# Refining a nanobody against a DUF3718 protein

The target is a DUF3718 domain-containing protein from Rhodobacterales.

Target sequence: MKNALKNIVVAIGLTFAVATPSHAADCFVDYKAKQTANGLKLHYGVMQLSGGACGNRSSAQQVVSARLAKNGWTLLTILSILDANGAKQRQGNAGAYFLRY

Starting nanobody, numbered sequentially along the chain: EVQLVESGGGLVQAGGSLRLSCAASGFTVSKYDMGWYRQAPGKQRVVVASILDNGRTLYSNSVKGRFTISRDNAKNTVYLQMNSLKPEDTAVYYCAKIRFYGDDGDGLENNYWGQGTQVTVSS

Predicted structure:
Amino acid sequence: MKNALKNIVVAIGLTFAVATPSHAADCFVDYKAKQTANGLKLHYGVMQLSGGACGNRSSAQQVVSARLAKNGWTLLTILSILDANGAKQRQGNAGAYFLRY
Amino acid sequence: EVQLVESGGGLVQAGGSLRLSCAASGFTVSKYDMGWYRQAPGKQRVVVASILDNGRTLYSNSVKGRFTISRDNAKNTVYLQMNSLKPEDTAVYYCAKIRFYGDDGDGLENNYWGQGTQVTVSS
């Protein structure tokens, strides 16, 4: 019944007005990290950052490093600051560390 | 084809030293992250040292200060100098061309491995 689609109300996705159109567009970074608490462990990952952190590598490094540290990892290096397409291309290499942190 | 051949293992008394070698072919070692892993009987294979493509070296806490990873680019060879050996260092040691990937953070399924060399440290 097309009236069920009076989910027009729904269209009210307006209320989503994306009321959170955030600041500058988000970005992604790929990185290498280590962990030494139970022997040396290494990973390659991709992390999404808010636009505020995307302005330069120093800002990105600070955010990535802090977030990794909360999860027991030490940042070794940021490799690239990426858009969504670049992140997608790296998804296979990042594996379980794709957008994990 | 990527090949890694470890050598230099053997039996040594506690406090002694060994130098492991990893001869690589099919790729240039200085262009990749390389590492030494070890596996004790019944345990998981773990990384003990790594040398990154930029030359930076990393060590697990259990070997830091005792082991030194290095490379000789002319010979396409990676070394592990092991000093002050302890019985706990007894394991099969594997050279790896490292690809940073894995669910547990060690990326084992994406590494290229040699056949391993046995190191036995007697007390």

Every structure and binding change here comes from computer modelling, and none has been measured.

Trial 1. The binder's CDR3 loop takes two swaps, Y101H and G105Y. Y101 rests on target N93, A94 and G95, while G105 has no steady partner. Is the pair beneficial for binding? Prediction: No, it is inconsequential, so the starting design remains the current lead. H101 lies against target N93 and hydrogen-bonds to its backbone, perhaps compensating for the smaller ring. Y105 finds no lasting contact.

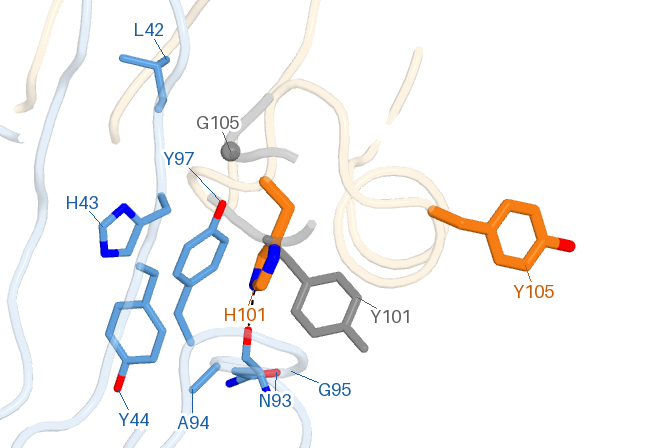
Y101H and G105Y near target Y44, N93 and G95, with old side chains gray, new ones orange and target residues blue. Throughout, dashed lines are the polar contacts of just the one model drawn; a bond that most other predictions lack is treated as absent in the text.

Trial 2. Binder D104 grazes target K41, and G107 has no stable contact. Which binds more strongly, a D104M and G107N variant or the current lead? Prediction: Neither; they look equivalent, and the lead stays. Neither new residue settles on the target. The pose shifts and binder F100 trades target L42 and H43 for N93, so gains and losses may cancel.

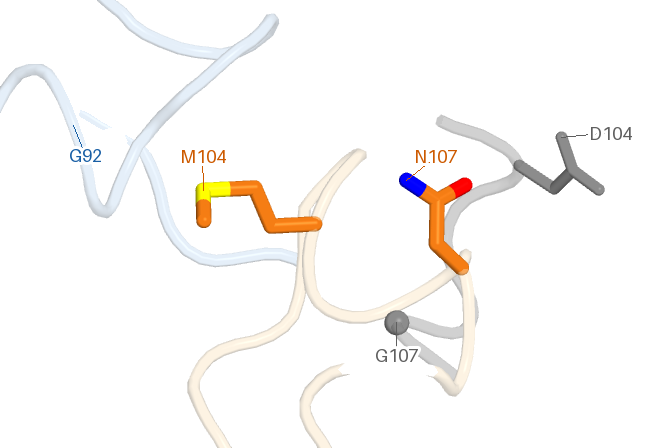
D104M and G107N near target G92, with the old binder laid onto the new pose.

Trial 3. In CDR2, R56 hydrogen-bonds to the backbone of target L76, close to like-charged K34, while binder Y59 brushes target T36 and L40. Would R56H with Y59N bind less well than the current lead? Prediction: Yes, less well. No reliable pose emerges, so loss of arginine's hydrogen bond is only a possible cause.

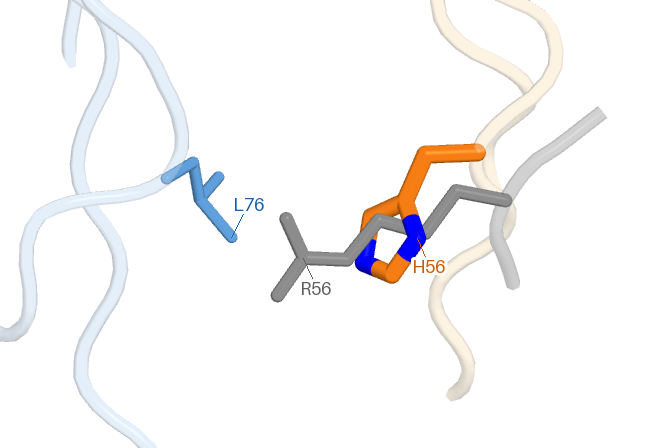
R56H beside target L76.

Trial 4. Binder D33 forms a salt bridge with target K32, and D104 skims target K41. Are D33S and D104Y likely to reinforce the interaction? Prediction: No, they likely undermine it. The variant's placement is uncertain. Serine cannot supply the charge that pairs with lysine, though the tyrosine may share the blame.

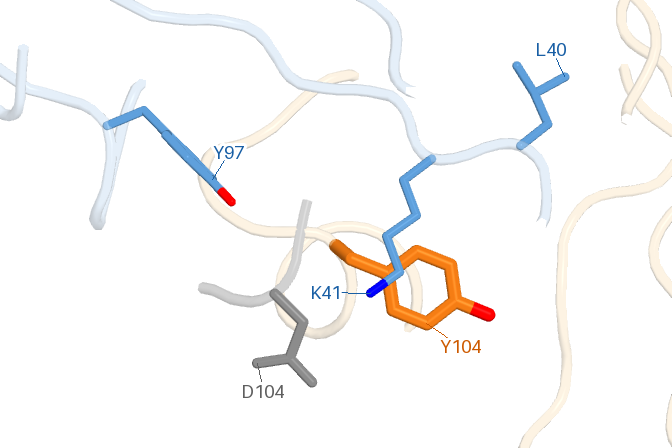
D104Y near target L40, K41 and Y97, with the variant laid onto the earlier pose.

Trial 5. Binder D53 lightly touches target K32, and R99 hydrogen-bonds to target N93. Does D53A with R99L bind less well than the current lead? Prediction: Yes, less well. There is no dependable structure to inspect, but leucine's side chain cannot hydrogen-bond, and alanine removes a negative charge near a lysine. Either could matter.

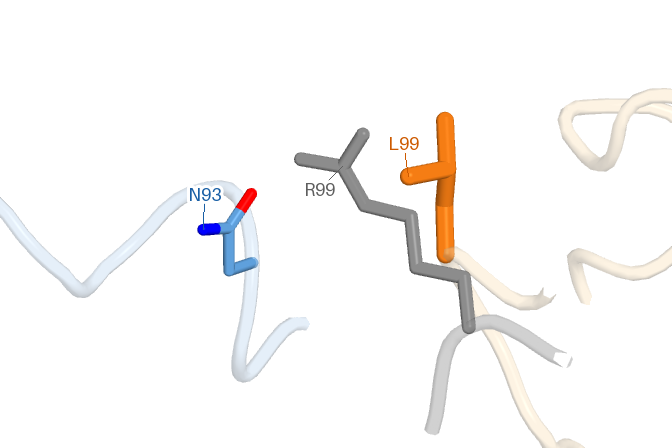
R99L beside target N93.

Trial 6. Binder F100 nestles against target K32, L42, H43 and Y44, while Y59 just reaches target T36 and L40. How would Y59D and F100Y change engagement? Prediction: They weaken it. The pose is unresolved. A hydroxyl may fit poorly in the phenylalanine's niche, but the new aspartate is also a suspect.

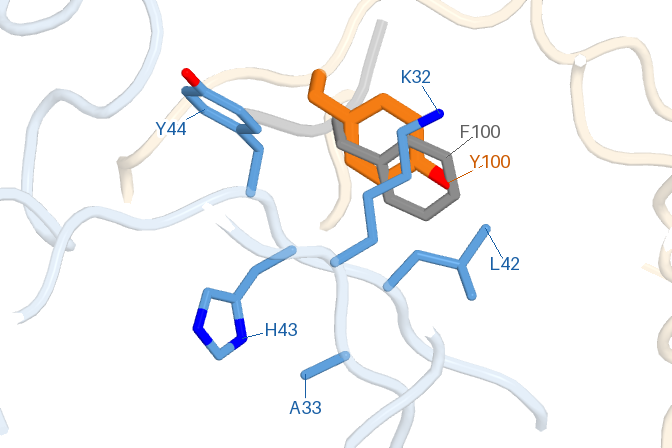
F100Y among target K32, L42, H43 and Y44.

Trial 7. R56I removes the arginine that bonds to target L76 near K34, and T57L replaces a residue with no steady partner. Can these swaps be regarded as beneficial? Prediction: No, they make little difference and are not kept. I56 only grazes target L76. Relief of charge repulsion may offset the lost hydrogen bond.

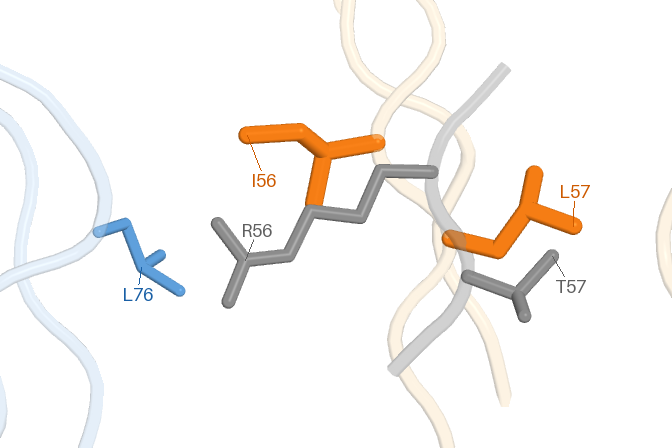
R56I and T57L near target L76.

Trial 8. R56Y replaces the same partner of target L76, and D104E lengthens the acid that brushes target K41. Which binds more strongly, variant or current lead? Prediction: The current lead does. With no trustworthy pose for the variant, contacts cannot explain the loss.

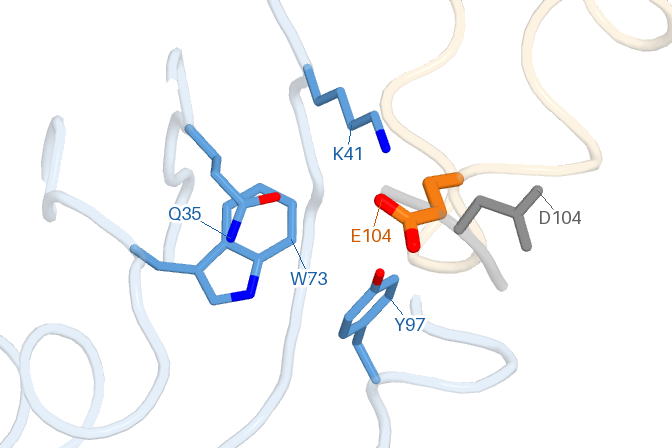
D104E near target Q35, K41, W73 and Y97.

Trial 9. Binder S50 and G102 make glancing contact with target L42 and Y97, respectively. Would S50T with G102Y bind less well than the current lead? Prediction: No, about as well, and the lead is unchanged. T50 now presses on target L42, plausibly through its extra methyl group, while Y102 merely skims that leucine.

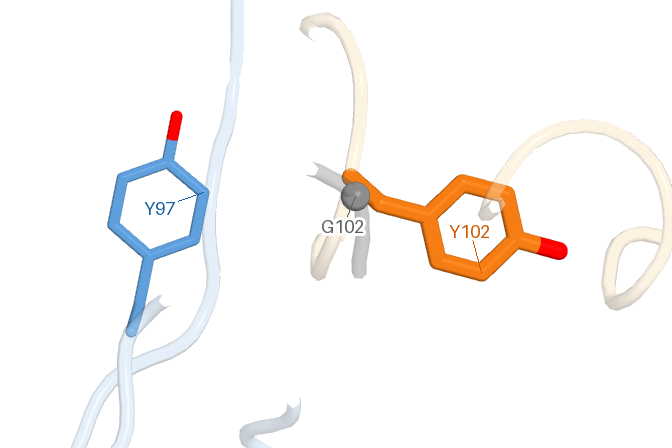
G102Y near target Y97.

Trial 10. Binder L58 lies against target L76, and Y101 covers target N93 through G95. Are L58R and Y101F likely to reinforce the interaction? Prediction: No, they likely undermine it severely. No convincing pose is found. A charge at a hydrophobic contact is a plausible cause, although the missing tyrosine hydroxyl could contribute.

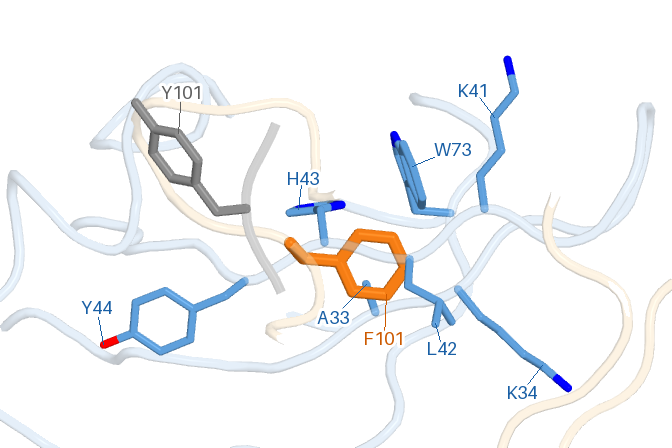
Y101F near target L42, H43 and Y44, with the variant laid onto the earlier pose.

Trial 11. Y101T shrinks the side chain on target N93 through G95, and N110G removes one with no stable contact. How would they change engagement? Prediction: They strengthen it greatly, and this variant becomes the current lead. T101 still touches target N93 and adds a backbone-to-backbone hydrogen bond with Y44. Binder L52 and F100 gain packing on target L76, and binder L58 on target L40, though F100 leaves target Y44. Threonine's taste for extended backbones, glycine's flexibility, or both may help the loop settle against the target strand.

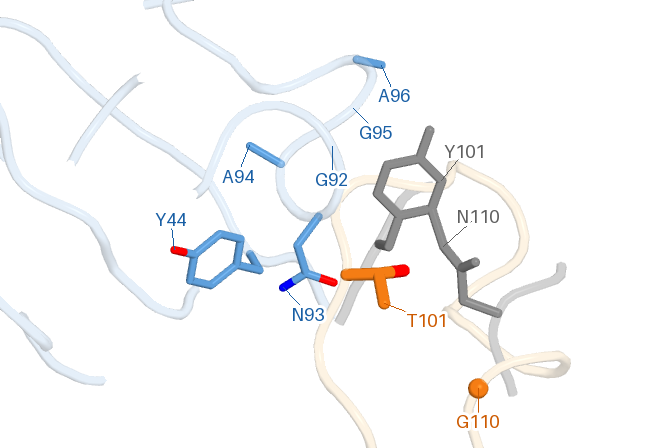
Y101T and N110G, with target Y44 and G92 through A96.

Trial 12. In the new lead, R99 hydrogen-bonds to target N93, and G102 pairs with that residue backbone to backbone. Are R99P and G102P beneficial? Prediction: No, they are highly detrimental. The pose shifts, P99 loses steady contact, and P102 sits on target Y44 and L79. Binder F100 also loses its backbone bond to target N93. Proline is rigid and lacks an amide hydrogen, which probably disrupts this network.

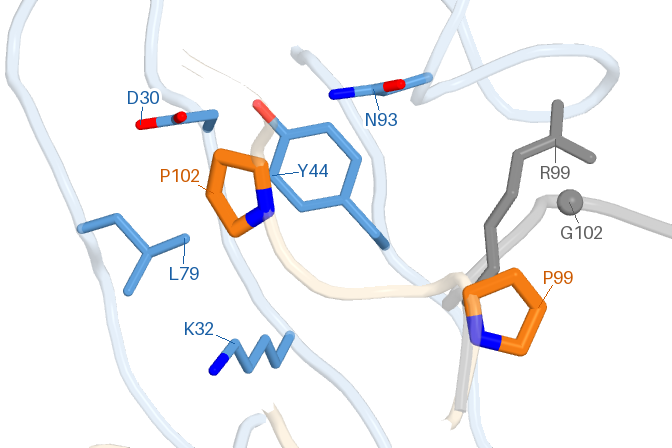
R99P and G102P near target Y44, L79 and N93, with the old binder laid onto the new pose.

Trial 13. Binder R99 and the F100 backbone both bond to target N93, while the F100 ring meets target K32, L42, H43 and L76. Does R99Y with F100L bind less well than the current lead? Prediction: Yes, less well. Y99 keeps a hydrogen bond to target N93, but L100 loses both its backbone bond and target L76, suggesting that leucine underfills the site.

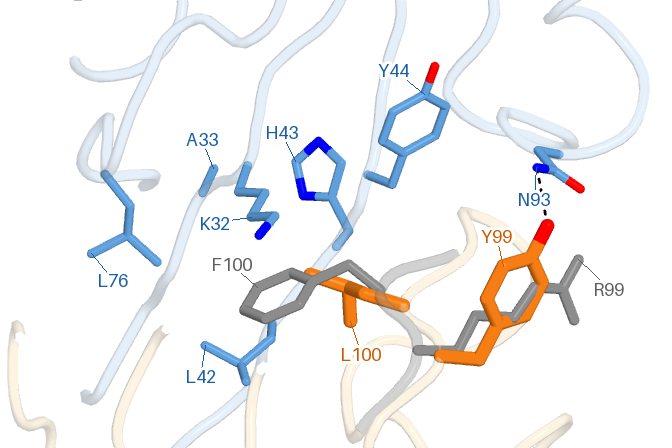
R99Y and F100L among target K32, L42, L76 and N93.

Trial 14. R99I and F100L replace the same N93-bonding arginine and well-packed ring of the binder. Which binds more strongly, variant or current lead? Prediction: The current lead, by a wide margin. I99 has no steady partner, L100 holds only target K32 and L42, and T101 loses its bond to target Y44. Since trial 13 shares F100L, the larger drop points to position 99, probably because isoleucine's side chain cannot hydrogen-bond.

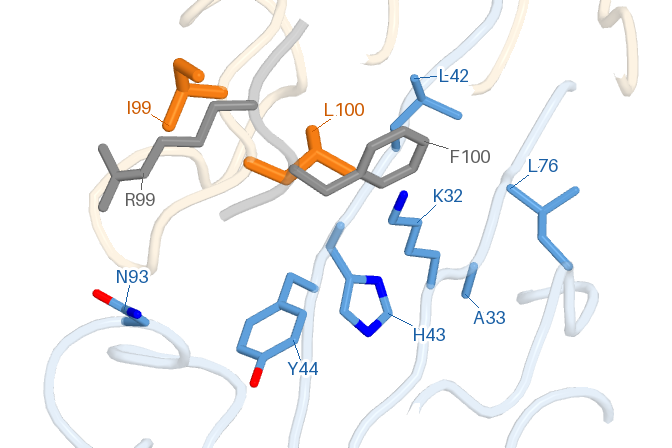
R99I and F100L among target K32, L42, Y44 and N93.

Trial 15. Binder R99 bonds to target N93, and G107 has no lasting contact. Would R99H with G107N bind less well than the current lead? Prediction: No, it would bind better, and it takes over as the lead. H99 preserves the hydrogen bond, N107 and framework V47 settle on target L42, and binder S60 meets target L40. This wider packing may explain the gain. Neither swap is isolated, and N107 finds no partner in trial 2, so its role seems to depend on the surrounding loop.

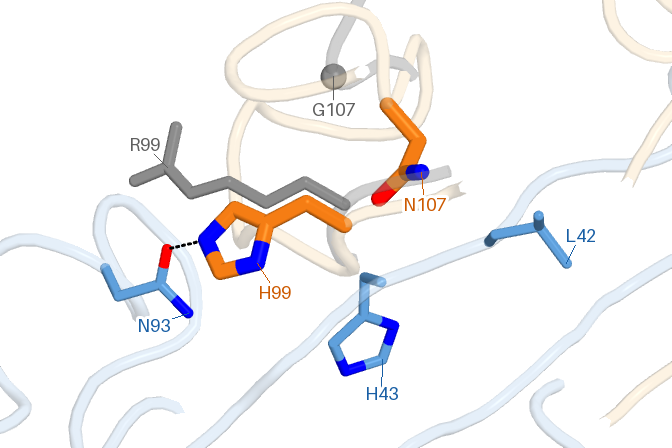
R99H and G107N near target L42, H43 and N93.

Trial 16. Binder F100 now spans target K32, L42, H43, Y44 and L76, and N107 leans on target L42. Are F100T and N107L likely to reinforce the interaction? Prediction: No, they likely undermine it badly. The variant cannot be placed with confidence. Threonine is probably too small to replace the ring, though N107L may add to the cost.

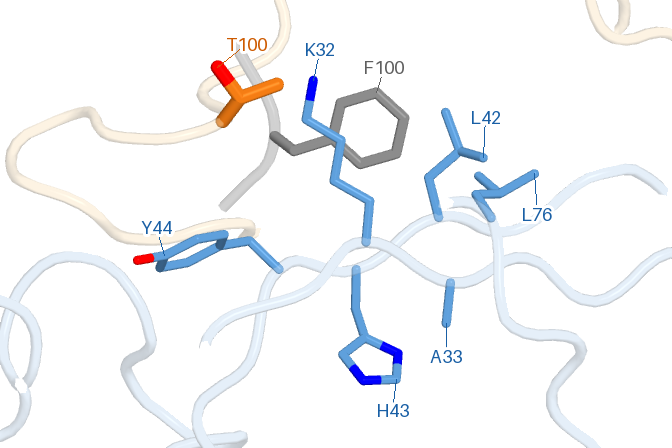
F100T among target K32, L42, H43, Y44 and L76.

Trial 17. Binder R56 sits near like-charged target K34, and G105 brushes target K41, L42 and Y97. Does R56I with G105L bind less well than the current lead? Prediction: Yes, less well. I56 skims target L76, while L105 packs against target K41, H43, W73 and Y97 and bonds to the L42 backbone. However, binder V47 and S60 lose packing, and G102 loses a backbone bond to target A96. Since R56I seems tolerated in trial 7, the leucine may be gaining its contacts at the expense of others.

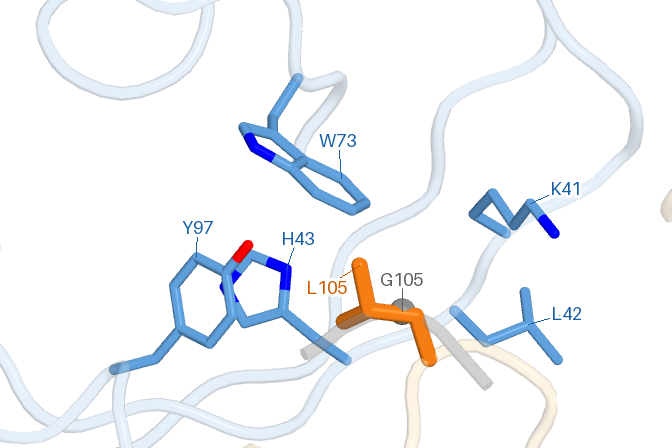
G105L among target K41, L42, H43, W73 and Y97.

Trial 18. F100T removes the ring lying across the target's strands, and D104Y replaces an acid grazing target A96, Y97 and R100. How would they change engagement? Prediction: They weaken it sharply. In a shifted pose, T100 retains only target Y44, and H99 loses target N93. Y104 moves onto target L42, H43 and Y44, but apparently cannot stand in for the original ring.

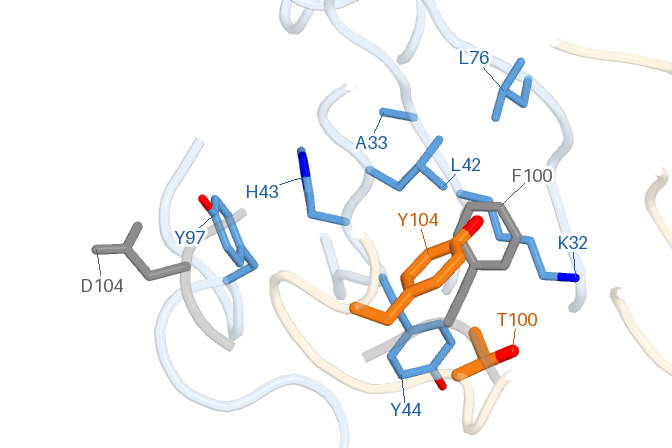
F100T and D104Y near target L42, H43, Y44 and Y97.

Trial 19. Binder L58 bridges target L40 and L76, and H99 bonds to target N93. Can L58I and H99N be regarded as beneficial? Prediction: No, they are detrimental. I58 keeps both leucines and adds target K34, but N99 scarcely reaches target N93, and S60 leaves target L40. Asparagine may be too short, though isoleucine's branching could also matter.

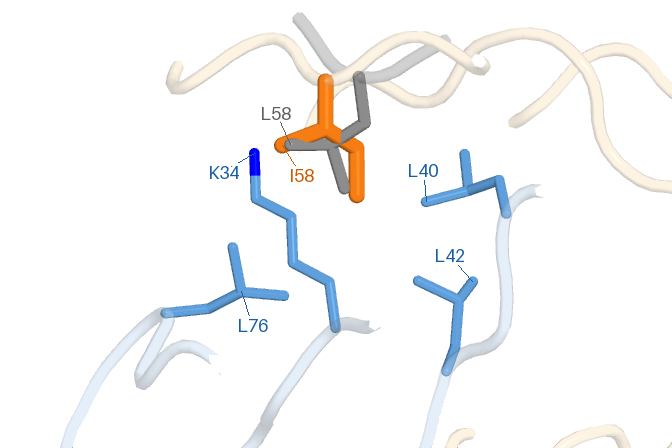
L58I among target K34, L40, L42 and L76.

The best design is the lead from trial 15, carrying R99H, Y101T, G107N and N110G. It is predicted to bind far better than the start, with a confidently modelled interface.

Final sequence: EVQLVESGGGLVQAGGSLRLSCAASGFTVSKYDMGWYRQAPGKQRVVVASILDNGRTLYSNSVKGRFTISRDNAKNTVYLQMNSLKPEDTAVYYCAKIHFTGDDGDNLEGNYWGQGTQVTVSS

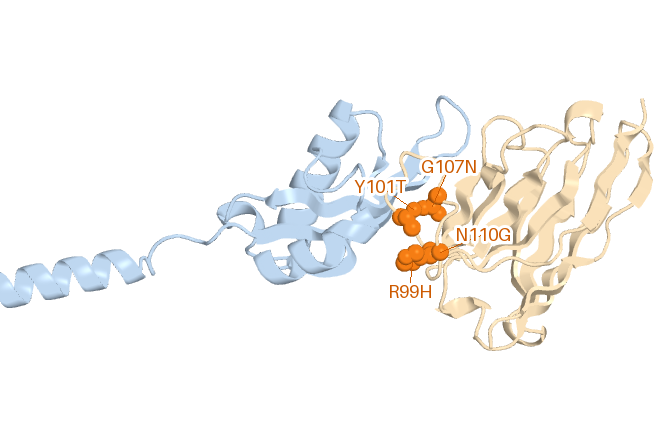
The final complex, with the target pale blue, the binder pale orange and changed side chains as orange spheres.

So what does this target want? The predictions favor a CDR3 anchored by phenylalanine at 100, covering target K32, L42, H43, Y44 and L76. At binder position 99 they favor a side chain able to hydrogen-bond with target N93, such as histidine. Threonine at 101, introduced alongside glycine at 110, and glycine at 102 supply backbone bonds to target Y44, N93 and A96.

Around that core, the favored design keeps acidic D33 against target K32, with hydrophobic V47, L52, L58 and I98, joined by S60 and N107, over target L40, L42 and L76. Because swaps come in pairs, individual blame is tentative, but the predictions discourage shrinking binder F100, putting aliphatic residues at 99, placing prolines at 99 and 102, or adding a positive charge at 58. Bulk at 104 or 105 brings no predicted gain when existing contacts are lost along the way.